Fitting a nanobody to a carrier domain's helical face

How do you cover a surface where acidic and basic side chains sit among greasy ones? Burying the hydrophobic groups helps, but any charge buried with them needs polar partners to replace water. That was the problem on this helical face of a carrier domain-containing protein from Chloroflexota.

Target: MTTATAMNKTEIRGVLLEALAMIAPEADFAMLTPDANVRETLDIDSFDFLNFLIEVDRILGVETPEADYGRLNSLDEMVAYFGVRVST

Starting nanobody: QVQLQESGGGLVQAGGSLRLSCAASGQTLSKYSVGWFRQAPGKEREFVALIGAILGSAYYADSVQGRFTISRDNAETTVYLQMNSLKPEDTAVYYCAAGSGVIAFSESEYDYWGQGTQVTVSS

Here is the predicted structure of the unmutated complex.
């Protein structure tokens, strides 16, 4: 069956974590709780954050405008942000 | 230069199980996302499952969710597809594929493909 299906929150979270692991391969993901600030917890700079968003765009097809960067602080916020946009 | 070989296909009765293996020759599959695709006669090849390159996150097509499990061995040279509760609709040639992106749902993002292994589920 080849019908288009929106990804659920668990699947989106997994995509985000894989992309974060790519850009921060030495980070300790055990400390990354759903509400923790991702960039602070993983010690990623603005260049790494841009590369993360580029990879998410490749996987999910969702471009993230710079005006939205301030809404993407925790995993929970990112899952919510991308969850409503992947379906469109 | 990654060469993939599937194994474990065969004939099984409905409700049965099979485990497919995908092995790379002479190297690991670490840093590759690995996907399973299948093609039934007269149909387009379709996504079945994938395992992410770094954390091993697993994703499944809706039609196999809860019945199939993808996993990677500790040495990361082999990827498995455990297929449980098989249905006649699962009859297809199953292909494994590897791509350099951390996750890829589209077959066009996979650079290396195995030759395929036949799975036939009889009723």
């Amino acid at each position: 069956m080849t019908t288009a299906t929106a990804m659920n929150k668990t699947e989106i979270r997994g995509v985000l974590l894989e992309a974060l692991a790519m850009i921060a391969p030495e980070a300790d993901f055990a400390m990354l709780t759903p509400d923790a600030n991702v960039r602070e917890t993983l010690d990623i700079d603005s260049f790494d954050f841009l590369n993360f968003l580029i990879e998410v765009d490749r996987i999910l097809g969702v471009e993230t405008p710079e005006a939205d960067y301030g809404r993407l602080n925790s995993l929970d916020e990112m899952v919510a942000y991308f969850g409503v946009r992947v379906s469109t | 230069q990654v060469q993939l070989q599937e194994s474990g296909g065969g004939l099984v009765q409905a409700g049965g199980s099979l485990r497919l293996s995908c092995a790379a020759s002479g190297q690991t599959l670490s840093k590759y996302s690995v996907g399973w695709f299948r093609q039934a006669p007269g149909k387009e090849r379709e996504f079945v499952a994938l395992i992410g390159a770094i954390l091993g996150s697993a994703y499944y097509a809706d039609s196999v969710q809860g019945r199939f499990t993808i996993s990677r061995d500790n040495a990361e040279t082999t990827v498995y597809l455990q297929m449980n509760s098989l249905k006649p609709e699962d009859t297809a040639v199953y292909y494994c594929a590897a791509g350099s992106g951390v996750i890829a749902f589209s077959e066009s993002e996979y650079d290396y493909w195995g030759q395929g292994t036949q799975v036939t589920v009889s009723s």

Nothing was measured: every structure was predicted, and every binding outcome inferred from those predictions. Numbering is sequential along each chain, not an antibody scheme.

At the start, the binder's CDR2 residues 54 to 57 hydrogen-bonded through their backbone to target E18, while binder Y59 lay against target E11 and V15. In CDR3, V102, I103 and F105 together covered target M7, V15, E18, M22, E55 and I59. Each mutant was compared with the reference, the best design so far, and substitution positions are always the binder's.

1. With L to R at position 55, Y to G at 59 and V to I at 102, predicted binding went down. The mutant could not be placed reliably. Putting a charge beside target L17 and A21, or stripping the ring from target V15, could each have hurt.

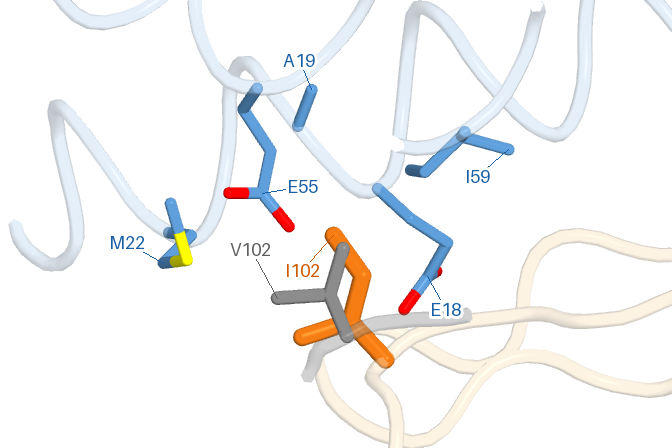
V to I at 102 near target E18, M22 and E55, with the old side chain gray, the new orange and target residues blue. In every panel, a dashed line is a polar contact in that particular model; the text counts only contacts that most of the models share.

2. Once L to V at position 55 and V to P at 102 were made, the modelled grip was looser than the reference's. Proline kept valine's contacts, but the shorter V55 no longer reached target A21. Binder S57 also lost a hydrogen bond to target E18, a possible cost that Y59's new contact with target M7 did not offset.

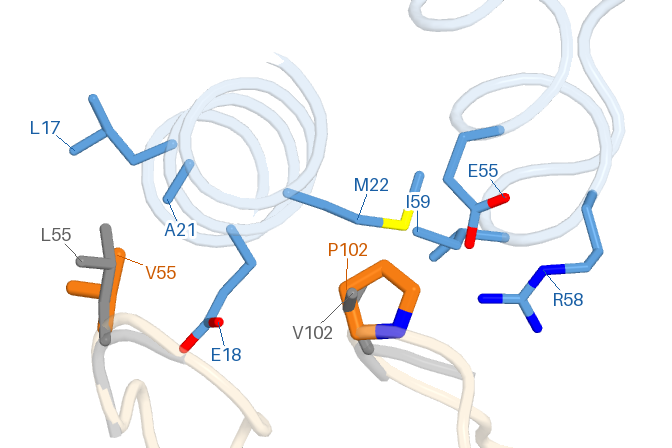
V to P at 102 and L to V at 55, with target L17, E18, A21 and M22.

3. The mutant with G to I at position 52 and Y to N at 59 was predicted to be strongly affinity-lowering. No dependable pose emerged. G52 had only grazed target E18, but isoleucine may have crowded the loop, and asparagine lacked tyrosine's broad packing surface.

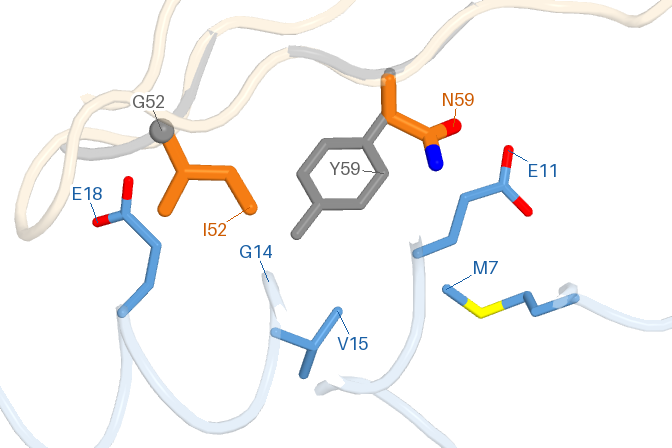
Y to N at 59 and G to I at 52, laid onto the earlier pose near target E11, V15 and E18.

4. Prediction placed S to E at position 57 with F to Y at 105 far below the reference. The binding geometry was unresolved. Plausibly, replacing a hydrogen-bond partner of target E18 with another carboxylate caused repulsion, though the added hydroxyl near target M7 and I59 may also have mattered.

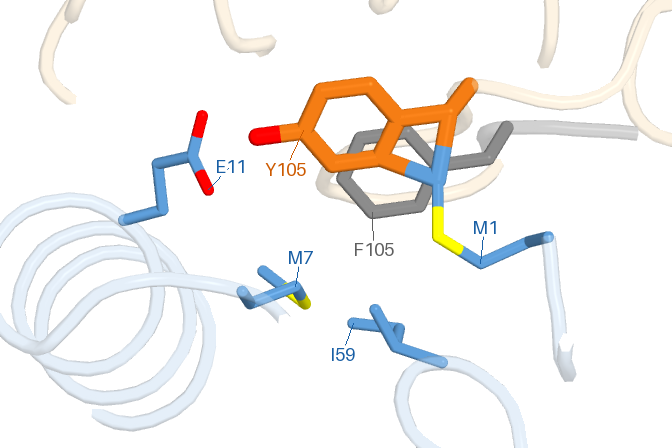
F to Y at 105, with target M7, E11 and I59.

5. For L to V at position 55, G to H at 101 and I to V at 103, computed binding was better, and this became the reference. Histidine rested against target R58, which glycine had hardly reached. V103 gave up target V15 but kept E18 and I59, and its backbone hydrogen-bonded to R58. V55 again lost target A21, so engaging R58 seemed the likelier benefit, although no substitution was isolated.

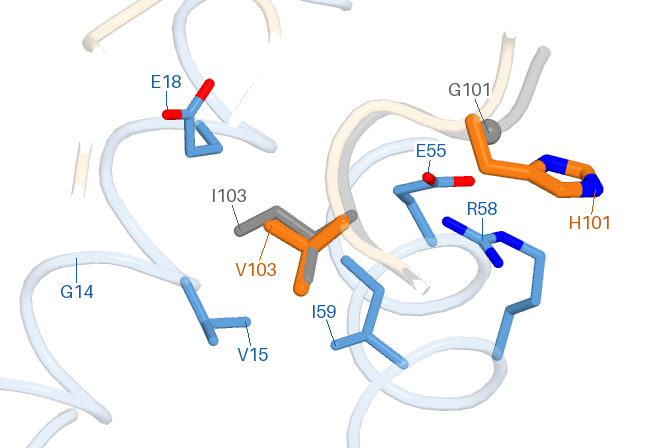
I to V at 103 and G to H at 101, with target E18, R58 and I59.

6. Under Y to N at position 59 and V to T at 103, predicted affinity fell sharply. N59 retained only target E11, losing the M7 and V15 packing and the hydrogen bonds to the helix backbone. T103 still held target R58 and I59 but left E18, and binder S57 lost a hydrogen bond to E18. Both substitutions traded away nonpolar surface, which probably contributed.

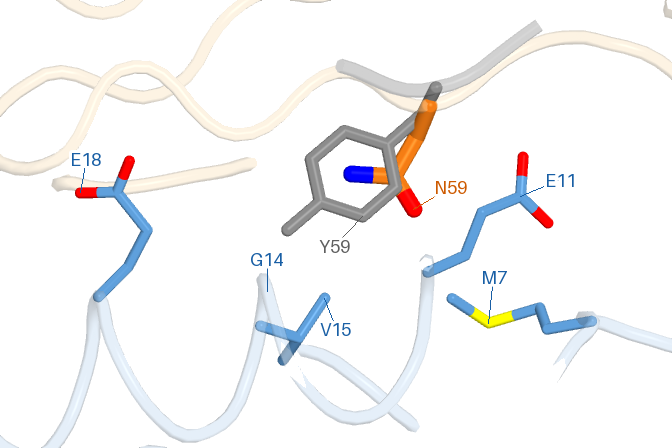
Y to N at 59, with target M7, E11, G14 and V15.

7. With H to W at position 101 and V to W at 103, expected binding dropped steeply. The model found no convincing arrangement. Two indoles may simply have been too bulky where histidine and valine had fitted around target R58 and I59.

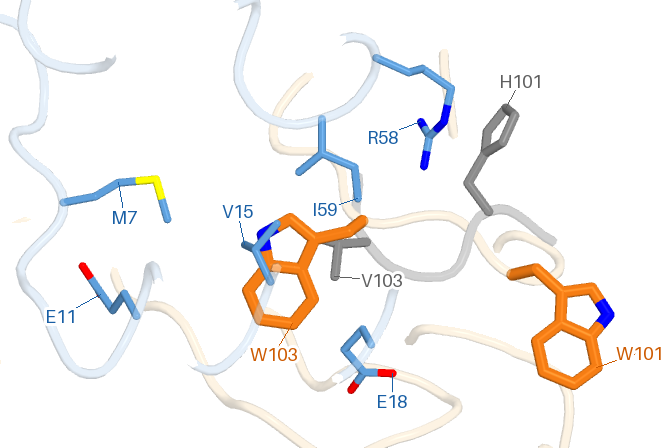
V to W at 103 and H to W at 101, laid onto the earlier pose near target E18, R58 and I59.

8. After I to F at position 54 and G to N at 56, the binder was predicted to grip more tightly, and both were carried forward. Each position kept its backbone hydrogen bond to target E18, binder A53 added another, and S57 regained packing there. F54 covered target A21 and M22 as isoleucine had, perhaps more snugly. The gain came despite binder F105 slipping off target M7 and Y59 losing its bond to target G14.

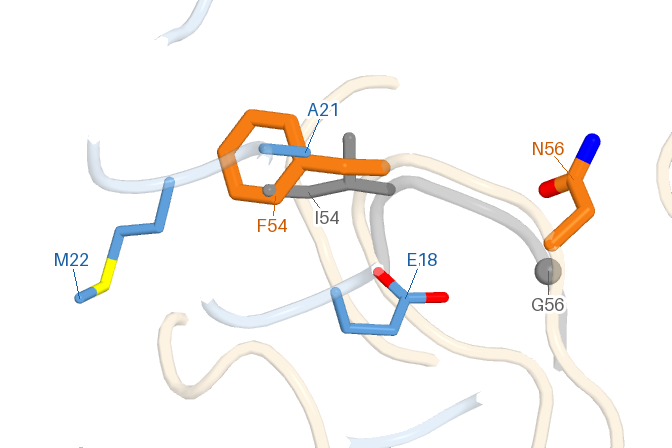
I to F at 54 and G to N at 56, with target E18, A21 and M22.

9. Combining A to G at position 53, S to N at 57 and F to H at 105 was computed to be strongly affinity-lowering. The pose shifted. G53 kept its bond to target E18, but N57 lost serine's hydrogen bonds and merely brushed the helix. H105 found a hydrogen bond to target E11, apparently poor compensation, as binder Y59 also came away from target M7 and V15.

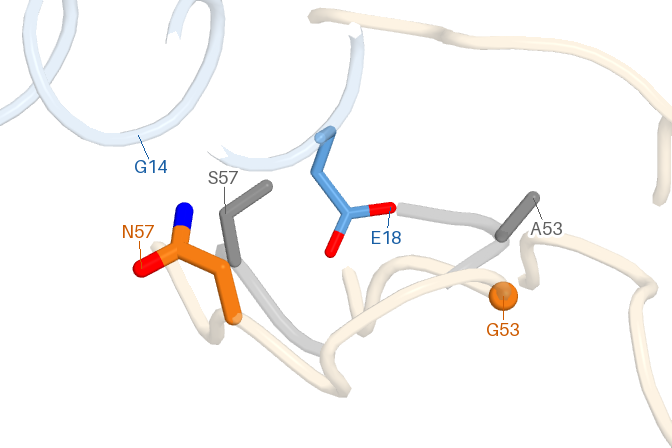
S to N at 57 and A to G at 53, with target G14 and E18.

10. Modelling put V to P at position 102 with S to R at 106 above the reference, which it replaced. Proline matched valine's packing on target E18, M22 and E55 and may have stiffened CDR3. Unlike serine, R106 reached target M1 and R58, though only just, and binder Y59 regained a bond to target E11's backbone. Proline had also appeared in the poorer mutant 2, so either context mattered or arginine supplied the gain.

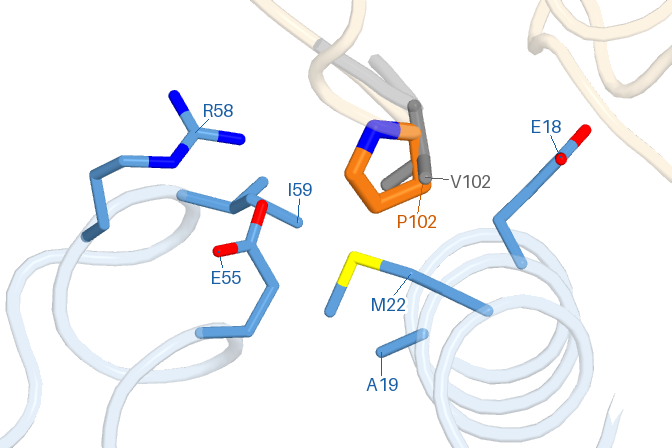
V to P at 102, with target E18, M22 and E55.

11. For G to R at position 52, Y to D at 59 and R to N at 106, predicted binding was far worse. No trustworthy complex formed in the model. Aspartate would have removed the ring and put negative charge near target E11, while arginine may not have fitted where glycine sat.

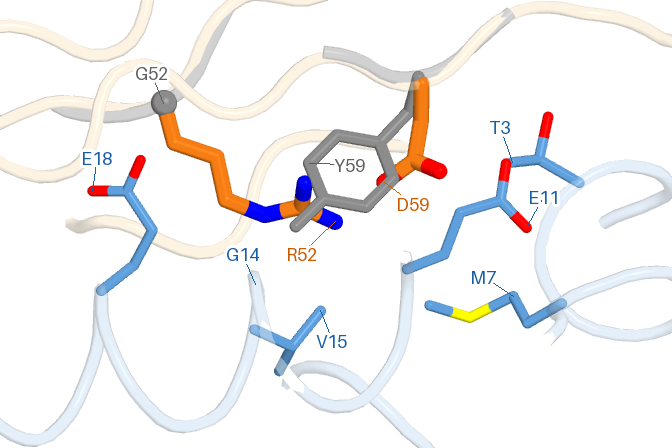
Y to D at 59 and G to R at 52, laid onto the earlier pose near target E11, V15 and E18.

12. Under V to H at position 103 and R to G at 106, computed affinity moved far downward. H103 kept target R58 and I59 but exchanged E18 for V15, which binder Y59 stopped packing against. The imidazole may have intruded on the tyrosine's space. G106 lost arginine's faint contacts too.

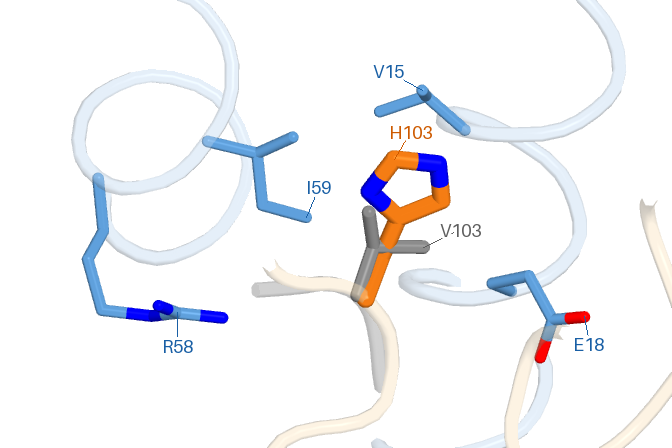
V to H at 103, with target V15, E18, R58 and I59.

13. With F to L at position 54, V to F at 55 and H to R at 101, predicted binding went down sharply. L54 kept the same partners, and F55 added target A21 and F29. R101 formed a salt bridge with target E55 but lost histidine's hydrogen bond to target R58 and brought like charges together. That repulsion may have outweighed the new contacts.

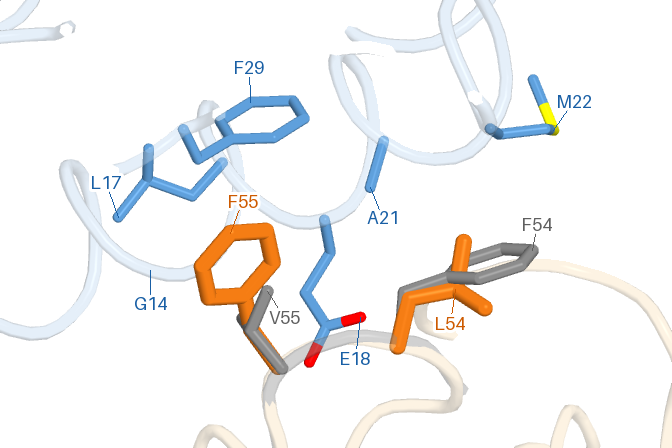
V to F at 55 and F to L at 54, with target L17, A21, M22 and F29.

14. Once S to D at position 57 and V to F at 103 were made, the expected grip was much looser. The pose was too uncertain to interpret. The pairing repeated two earlier suspects, an acid beside target E18 and a large ring at binder position 103.

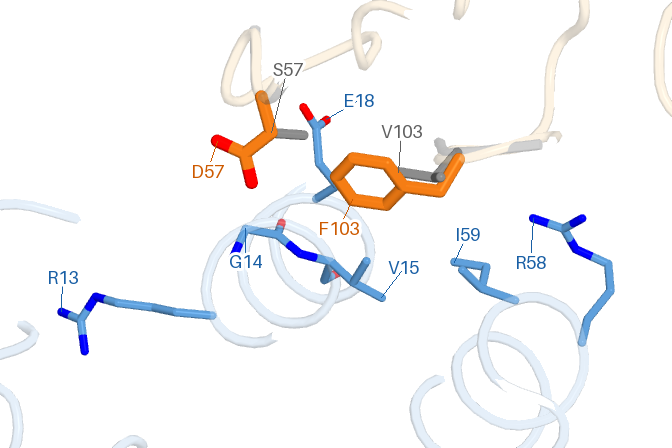
V to F at 103 and S to D at 57, laid onto the earlier pose near target V15, E18 and I59.

15. The mutant with F to L at position 54, Y to H at 59 and P to A at 102 was predicted to be affinity-lowering. L54 kept its contacts. H59 still covered target E11 and V15 but lost M7 and tyrosine's hydrogen bonds, while A102 no longer reached target M22 or E55. Binder H101 also lost its bond to target R58. The smaller side chains probably left the site underfilled.

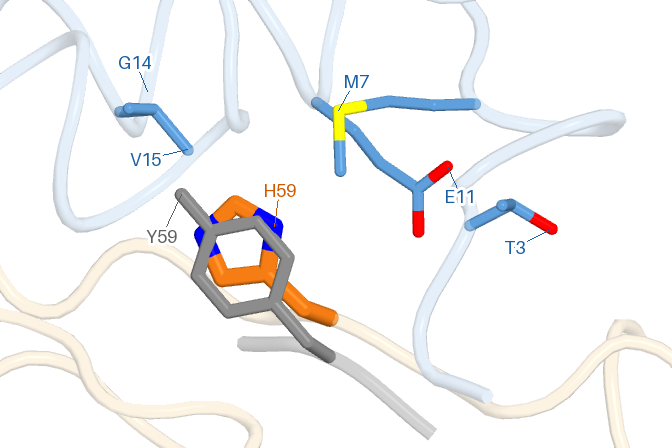
Y to H at 59, with target M7, E11 and V15.

16. Computation ranked F to L at position 54, P to S at 102 and A to K at 104 far below the reference. L54 again changed no partners. S102 hydrogen-bonded to target E55 but abandoned M22. K104 put positive charge near target R58, which alanine had only skimmed, and binder H101 lost its bond there. Lost packing and repulsion were both plausible causes.

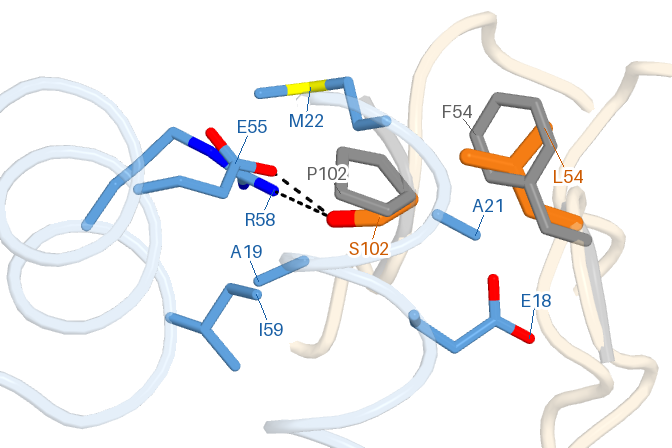
P to S at 102 and F to L at 54, with target A21, M22, E55 and R58.

17. For A to H at position 53 and N to H at 56, modelled binding was far worse. H56 kept its backbone bond to target E18, but H53 lost alanine's, and binder S57 stopped packing there. The extra bulk may have distorted the loop around that glutamate.

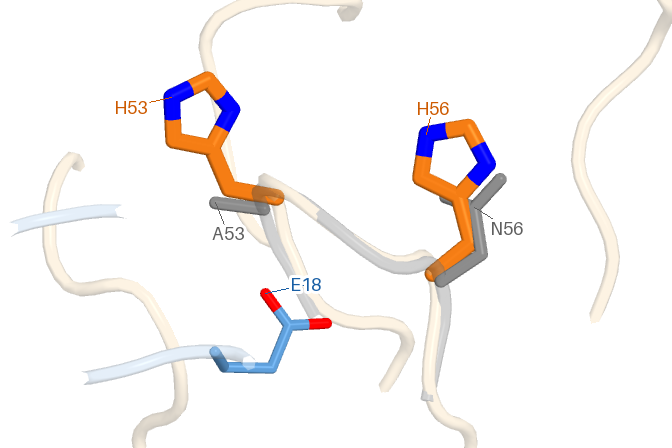
N to H at 56 and A to H at 53, with target E18.

The best design overall was mutant 10, predicted to bind far better than the start. It carried F54, V55, N56, H101, P102, V103 and R106, and its confidently modelled interface included a salt bridge from binder E109 to target R58.

Final nanobody: QVQLQESGGGLVQAGGSLRLSCAASGQTLSKYSVGWFRQAPGKEREFVALIGAFVNSAYYADSVQGRFTISRDNAETTVYLQMNSLKPEDTAVYYCAAGSHPVAFRESEYDYWGQGTQVTVSS

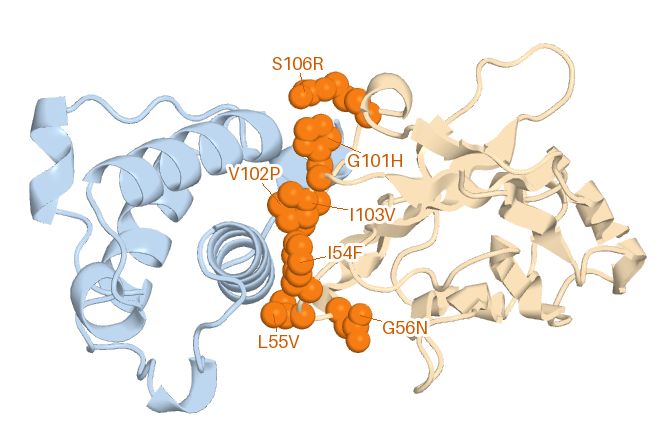
The final complex, with the target pale blue, the binder pale orange and side chains that differ from the start as orange spheres.

So what did this target want? Substitutions always came in groups, so single-position preferences remain inferences. The predictions favored a CDR2 backbone cradling target E18 from positions 53 to 57, with small residues at 52 and 53 and serine at 57. They favored hydrophobic side chains at 54 and 55 over target L17, A21 and M22, and tyrosine at 59 to combine packing with hydrogen bonds to the helix backbone.

In CDR3, they favored histidine at 101 against target R58, proline at 102 over target M22, compact valine at 103, and phenylalanine at 105 against target I59. They argued against acids at 57 or 59, positive charges at 101 or 104, rings at 103, and trading nonpolar packing for an isolated hydrogen bond.